# Engineering a minibinder against protein thiJ

The target is protein thiJ from Gammaproteobacteria.

Target sequence: MSVSALVCLAPGSEETEAVTTIDILVRAGINVTTASVASDGALEIVCSRGVRLLADTRLVDVADQKFDVVVLPGGIKGAECFRDSPLLVATVEQTHKEGRLVAAICASPL

Starting minibinder, 71 residues: GRYAIPFNISDGKMLLIVQADSVEEVREILRENGVDPNVDDSELSKPVVLFATLDENGKWRPDRIFPVPDD

The predicted pose of the binder on its target:
Amino acid sequence: MSVSALVCLAPGSEETEAVTTIDILVRAGINVTTASVASDGALEIVCSRGVRLLADTRLVDVADQKFDVVVLPGGIKGAECFRDSPLLVATVEQTHKEGRLVAAICASPL
Amino acid sequence: GRYAIPFNISDGKMLLIVQADSVEEVREILRENGVDPNVDDSELSKPVVLFATLDENGKWRPDRIFPVPDD
């Protein structure tokens, strides 16, 4: 069974981290879905340095789907958007509760 | 070039995305990120997706490794 990954994208996400992660995950044979966390439902995400990315879907449209790993790229404003998204917070909590993986860029490991 | 993107996963787990110019540089990047570099060459690639877990001694050990085929 191949591994499934959900990569979340928000306005202000760090595009180099996001794109590099997507690129390498796909090349490693992991099934990647990109999801917009934008509050207005837009699929086009303007990243931290102005690169525009088109997400595969909105988070709301895949929120009831189970992914083996949920990936949260960095970027200060993107992280604020993630933290401020009730649906994403719920998705992360459910993913963790069910023993699946949430991968987020943080300042230092615990 | 060479770089690593470490992702923290709660409960003593880490996802590390590694890009380097050689498998030896991949090992150096593992070491730099506190991950035990003692992995067979046959399990590594450039780039590689690596999940690591903290063992009972507090050491990060590779758990699952997803190599990327050349080309």

All structures and binding outcomes described here are computed predictions, with no experimental measurements behind them.

## The binder's C-terminal segment and target Arg27

Design 1 grafts p.Pro67Lys onto the starting binder and improves its predicted grip on the target. Position 67, in the binder's fourth strand, only grazes target Ala28 as either proline or lysine. The gain appears elsewhere, as binder Ile17 adds packing against target Thr21 and Leu25. Removing proline's backbone constraint may let the sheet settle more closely. The substitution is carried forward.

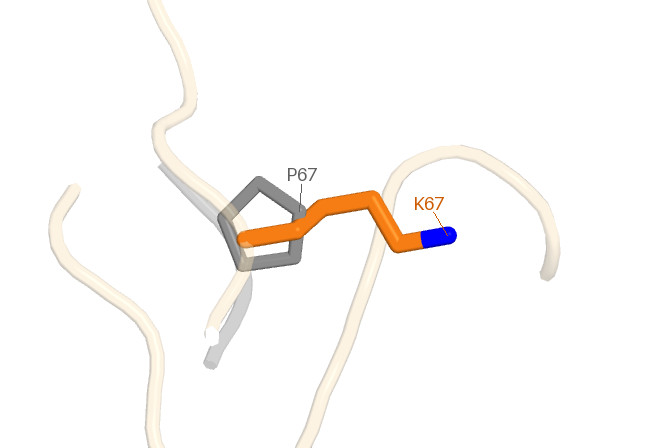
Close-up of p.Pro67Lys, with the old side chain gray and the new one orange; target residues, blue in close-ups, are too distant to appear here. Dashes in these pictures mark polar contacts in a single prediction; some don't hold up in repeat predictions, and the text doesn't count them.

Assessed with p.Asp71Ala, design 2 is predicted to underperform the best design so far. Neither side chain at the binder's C-terminus makes a lasting contact with the target. Binder Ile17 loses its contact with target Thr21, which may contribute, although the link to the tail is unclear. Asp71 stays.

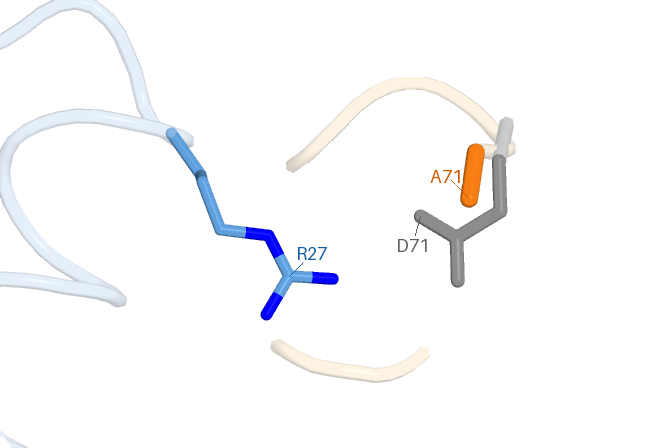
The p.Asp71Ala substitution, shown with target Arg27.

For design 3, which combines p.Pro47Asp and p.Pro69Tyr, the computed result is weaker binding. In the binder's third strand, Pro47 rests against target Ile24 and Arg27. Aspartate trades that packing for a salt bridge to the arginine, and binder Val49 gains contact with target Ile30. Binder loop position 69 only brushes target Arg27 before and after. The effects of the two substitutions cannot be separated here, and the pair is discarded.

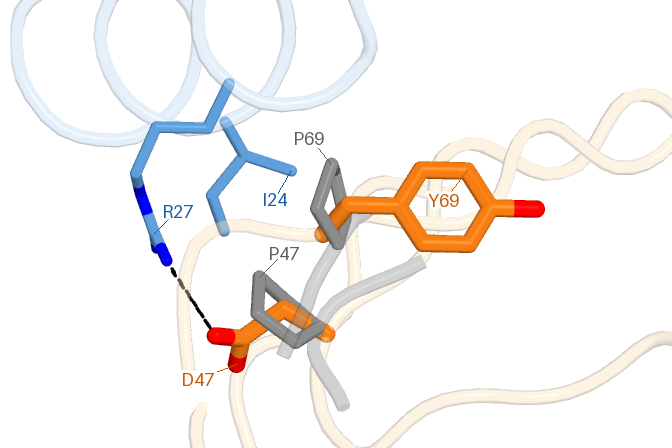
The p.Pro47Asp and p.Pro69Tyr substitutions, with target Ile24 and Arg27.

## The paired strands and the hydrophobic face

It would seem that p.Phe7Met with p.Asn8Met, in design 4, leaves predicted affinity lower. In the binder's first strand, Phe7 nestles among target Thr21, Val71, Ala103, Ala104 and Ile105, while Asn8 forms a backbone hydrogen bond with target Ala104. Met7 no longer reaches Thr21 or Val71, and Met8 lacks the hydrogen bond. Binder Leu15 also leaves target Ala103, though binder Lys13 meets target Leu101. A flexible methionine plausibly fills the site less well than an aromatic ring, but either substitution could be responsible. Neither is kept.

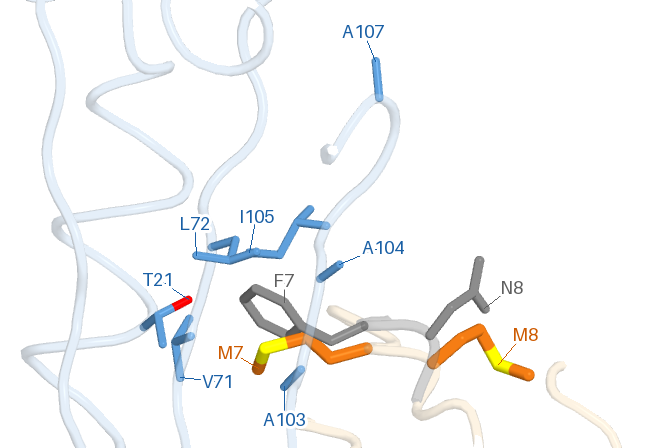
The p.Phe7Met and p.Asn8Met substitutions, with target residues including Thr21, Val71, Ala103, Ala104 and Ile105.

Grafting p.Phe66Trp onto the best design so far, in design 5, greatly loosens its modelled grip. Phe66, in the binder's fourth strand, lies against target Val3 and Ile30. With tryptophan, the binder cannot be placed reliably on the target. The larger indole may not fit this hydrophobic patch, and Phe66 is retained.

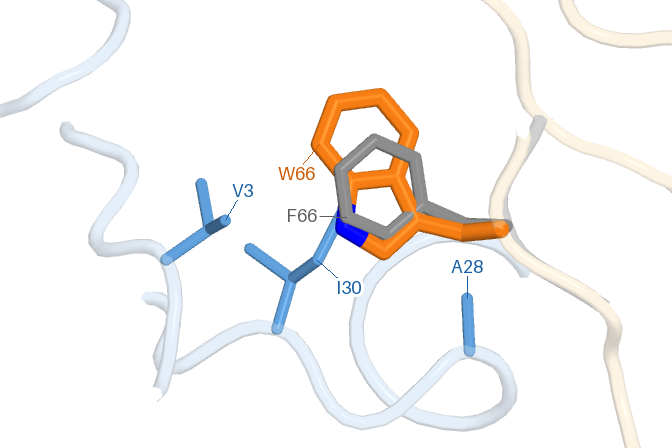
The p.Phe66Trp substitution, with target Val3, Ala28 and Ile30.

Design 6, assessed with p.Pro6Val, is expected to underperform the best design so far. Binder Pro6, in the first strand, only skims target Ile105, yet the valine variant has no dependable binding geometry. Direct contacts do not explain this; proline may help shape the strand beside Phe7. Pro6 stays.

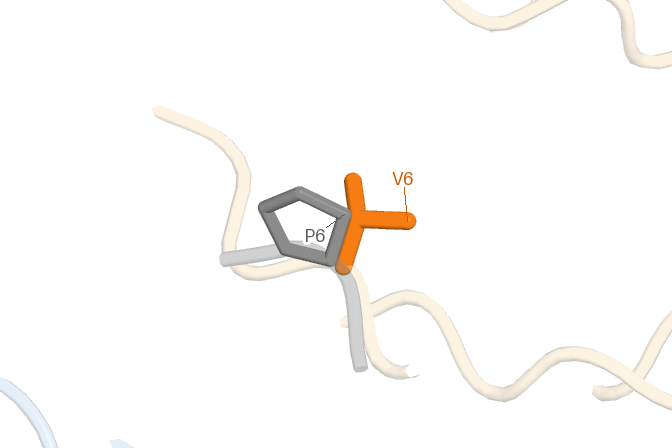
The p.Pro6Val substitution, with no target residue near enough to draw.

The computed result for design 7, carrying p.Asp11Ala and p.Ile17His, is much weaker binding. Binder Asp11 sits in a loop and just reaches target His96, whereas Ile17, in the second strand, presses against the target's helical Thr21, Ile24 and Leu25. The variant's placement is uncertain. A polar histidine on this largely nonpolar surface is a plausible cause, but the loop substitution may also matter. Both are dropped.

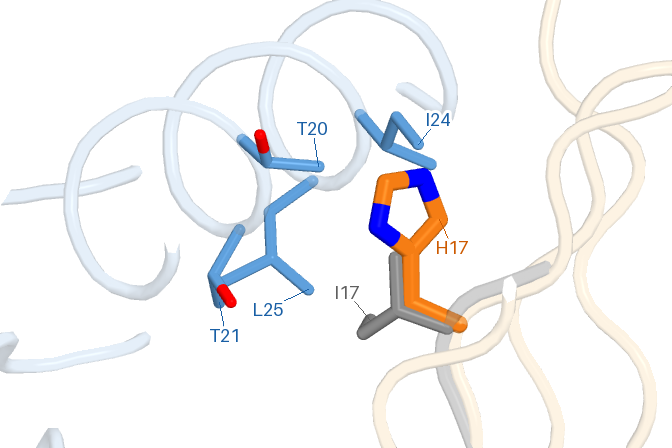
The p.Ile17His substitution laid onto the earlier design's pose, with target Thr20, Thr21, Ile24 and Leu25.

In design 8, p.Asn8Val appears to leave predicted affinity lower. Valine preserves the hydrogen bond to target Ala104, which uses backbone atoms and needs no particular side chain. The contacts therefore do not account for the decline, and the binder keeps Asn8.

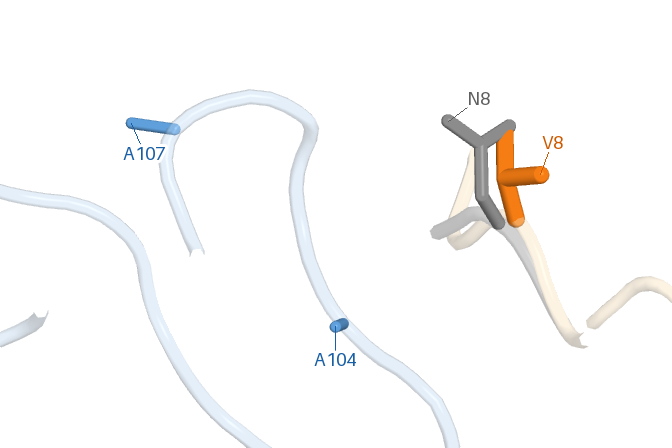
The p.Asn8Val substitution, with target Ala104 and Ala107.

## The rim along the target helix

Introducing p.Pro69Glu into the best design so far sharply loosens the predicted grip of design 9. Binder Pro69 has only glancing contact with target Arg27. Glutamate could in principle pair with that arginine, but no trustworthy complex emerges. Proline's stiffness may matter more to this loop than a complementary charge, and it is retained.

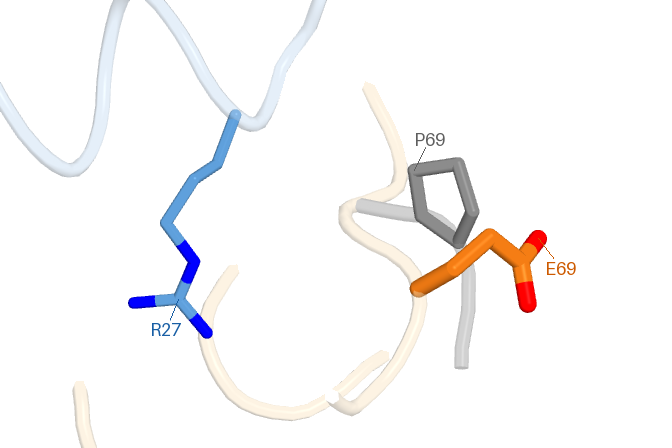
The p.Pro69Glu substitution, with target Arg27.

Assessed with p.Tyr3His, design 10 is predicted to outperform the best design so far. Tyr3, in the binder's first strand, leans on target Thr20, while the smaller histidine touches it only lightly. No added contact explains the improvement, though it suggests that a ring as large as tyrosine's is unnecessary here. His3 is carried forward with Lys67.

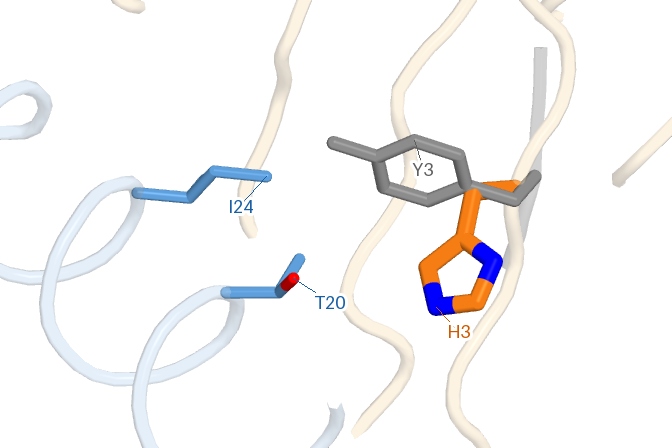
The p.Tyr3His substitution, with target Thr20 and Ile24.

For p.Pro47Trp, design 11, computation gives far weaker binding. The compact binder Pro47 fits against target Ile24 and Arg27, whereas the tryptophan variant finds no well-defined position on the target. Its bulky ring probably crowds the helix. The substitution is set aside.

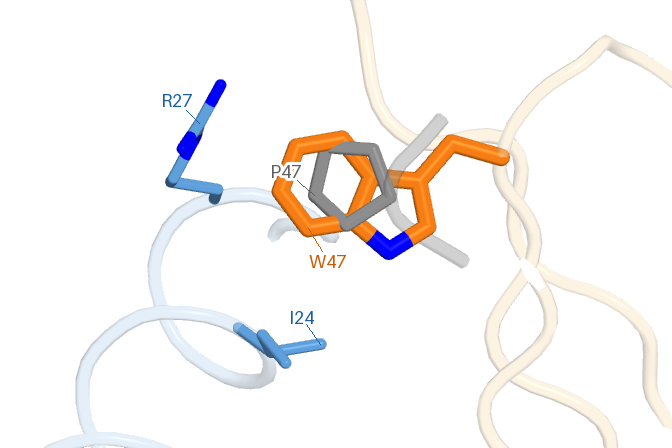
The p.Pro47Trp substitution, with target Ile24 and Arg27.

## The center of the interface

It would seem that p.Phe7Ile with p.Val49Leu, in design 12, leaves modelled affinity far lower. Binder Phe7 bridges the target's helix and strands, and Val49, in the third strand, covers target Ile24, Leu25 and Ala28. No reliable arrangement is found for the variant. Isoleucine may leave a cavity, or the longer leucine may crowd the helix; this design cannot distinguish the two. Neither is kept.

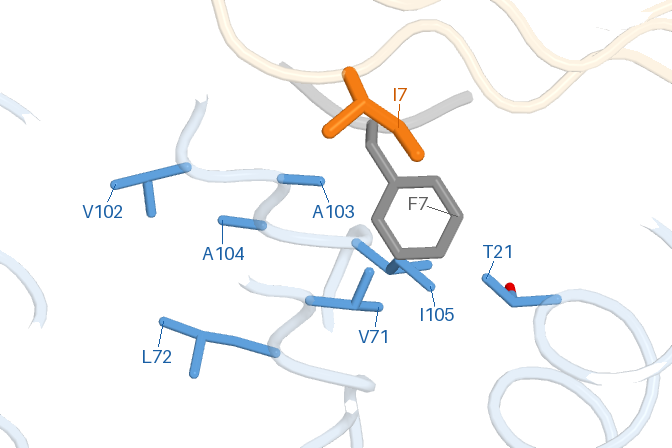
The p.Phe7Ile substitution, with target residues including Thr21, Val71, Ala103, Ala104 and Ile105.

Design 13 grafts p.Ile17Leu onto the best design so far and greatly loosens its predicted grip. Binder Ile17 fits against target Thr21, Ile24 and Leu25, but with leucine the complex becomes uncertain. These isomers are similarly hydrophobic, so shape is the likely issue: isoleucine branches at the β-carbon, which suits a strand and places its bulk differently. Histidine in design 7 also lacks that branch. Ile17 stays.

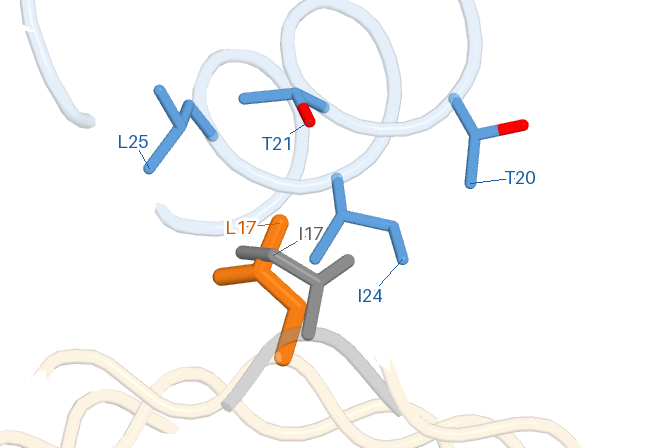
The p.Ile17Leu substitution, with target Thr20, Thr21, Ile24 and Leu25.

## The binder's third strand and supporting helix

Design 14, assessed with p.Arg27Lys and p.Leu54Arg, is expected to outperform the best design so far. The binder's own position 27, in its first helix, and position 54, in its third strand, make no persistent target contact before or after. The contacts offer no explanation, although added positive charge or an effect on the fold might contribute. Both substitutions are carried forward, with neither credited alone.

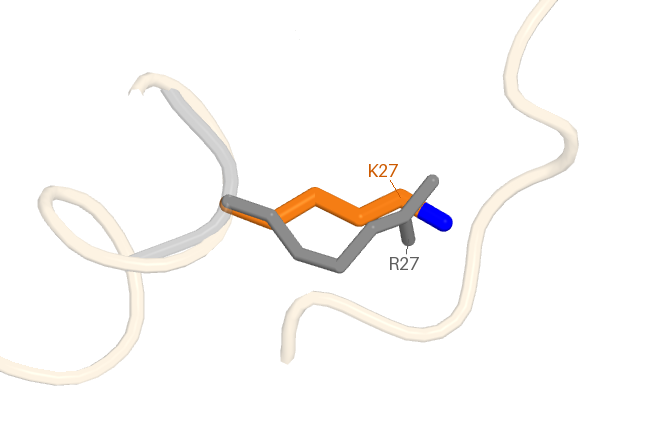
The binder's p.Arg27Lys substitution, with no target residue near enough to draw.

The computed outcome for p.Pro47Val, design 15, is much weaker binding. Valine keeps proline's contact with target Ile24 but loses target Arg27. Although binder Val49 gains target Ile30, binder Ile5 and Gln19 part from target Glu17 and Ile24, respectively, and binder Ser10 loses its hydrogen bond to target His96. These scattered losses suggest that the whole binder shifts. Valine is not adopted.

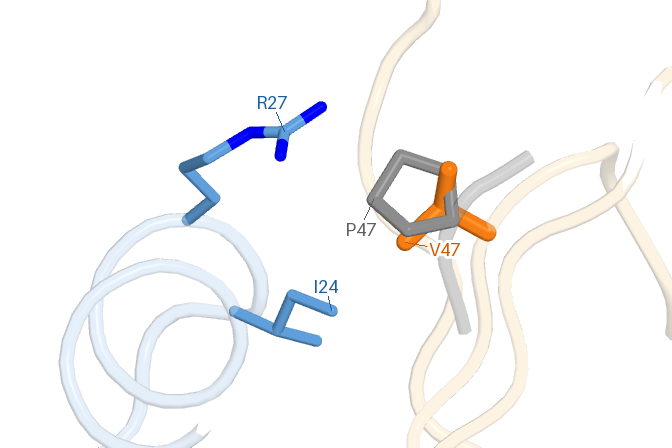
The p.Pro47Val substitution, with target Ile24 and Arg27.

In design 16, p.Pro47Asp alone appears to leave predicted affinity higher. Aspartate maintains the packing against target Ile24 and forms a salt bridge with target Arg27, while binder Val49 gains target Ile30. That last contact also arises in designs 3 and 15, so charge pairing with preserved packing is the likelier benefit. The result casts suspicion on p.Pro69Tyr in design 3, although the binder has since changed elsewhere. Asp47 is kept.

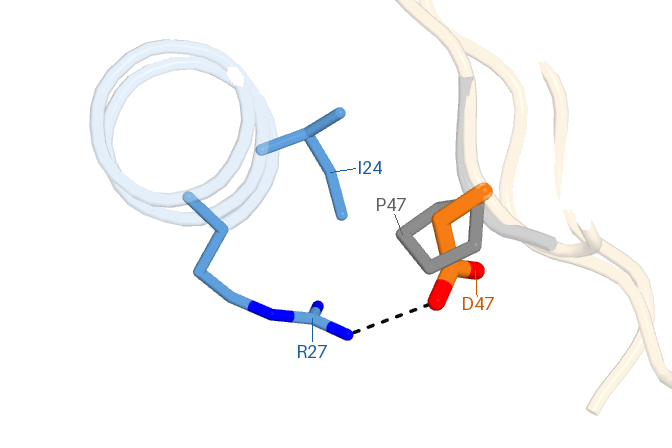
The p.Pro47Asp substitution, with target Ile24 and Arg27.

## The interface as a whole

Design 16 is the best overall, with a confidently modelled interface and much stronger predicted binding than the starting binder. It carries p.Tyr3His, p.Arg27Lys, p.Pro47Asp, p.Leu54Arg and p.Pro67Lys.

Final sequence: GRHAIPFNISDGKMLLIVQADSVEEVKEILRENGVDPNVDDSELSKDVVLFATRDENGKWRPDRIFKVPDD

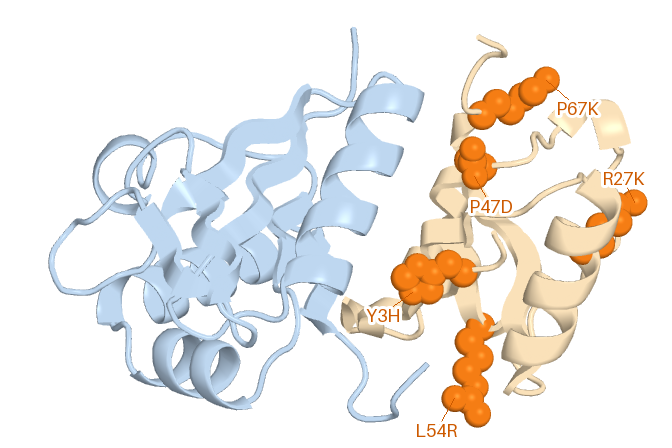
The final complex, with the target pale blue, the binder pale orange and the side chains that differ from the start as orange spheres.

The predictions favor a binder whose sheet presents a closely fitted hydrophobic face to thiJ. Aromatic Phe7 spans the target's helix and strands, β-branched Ile17 and Val49 cover the helix around target Ile24 and Leu25, and Phe66 meets target Val3 and Ile30. Binder Ile5, Ile9, Leu15, Phe51 and Val68 extend this packing.

Around that face, the predictions favor a backbone hydrogen bond from binder Asn8 to target Ala104, a hydrogen bond from binder Ser10 to target His96, and a small acidic residue at binder position 47 opposite target Arg27. They also prefer histidine at binder position 3, which rests on target Thr20 in the final model, and lysine at 67.

They disfavor tryptophan at binder position 47 or 66, valine at 8 or 47, and even the conservative leucine at 17. Replacing Phe7 or Val49 looks risky, though the evidence comes only from paired substitutions. Binder Pro6, Pro69 and Asp71 are also worth preserving: despite little or no target contact, every design that replaces one is predicted to bind more weakly.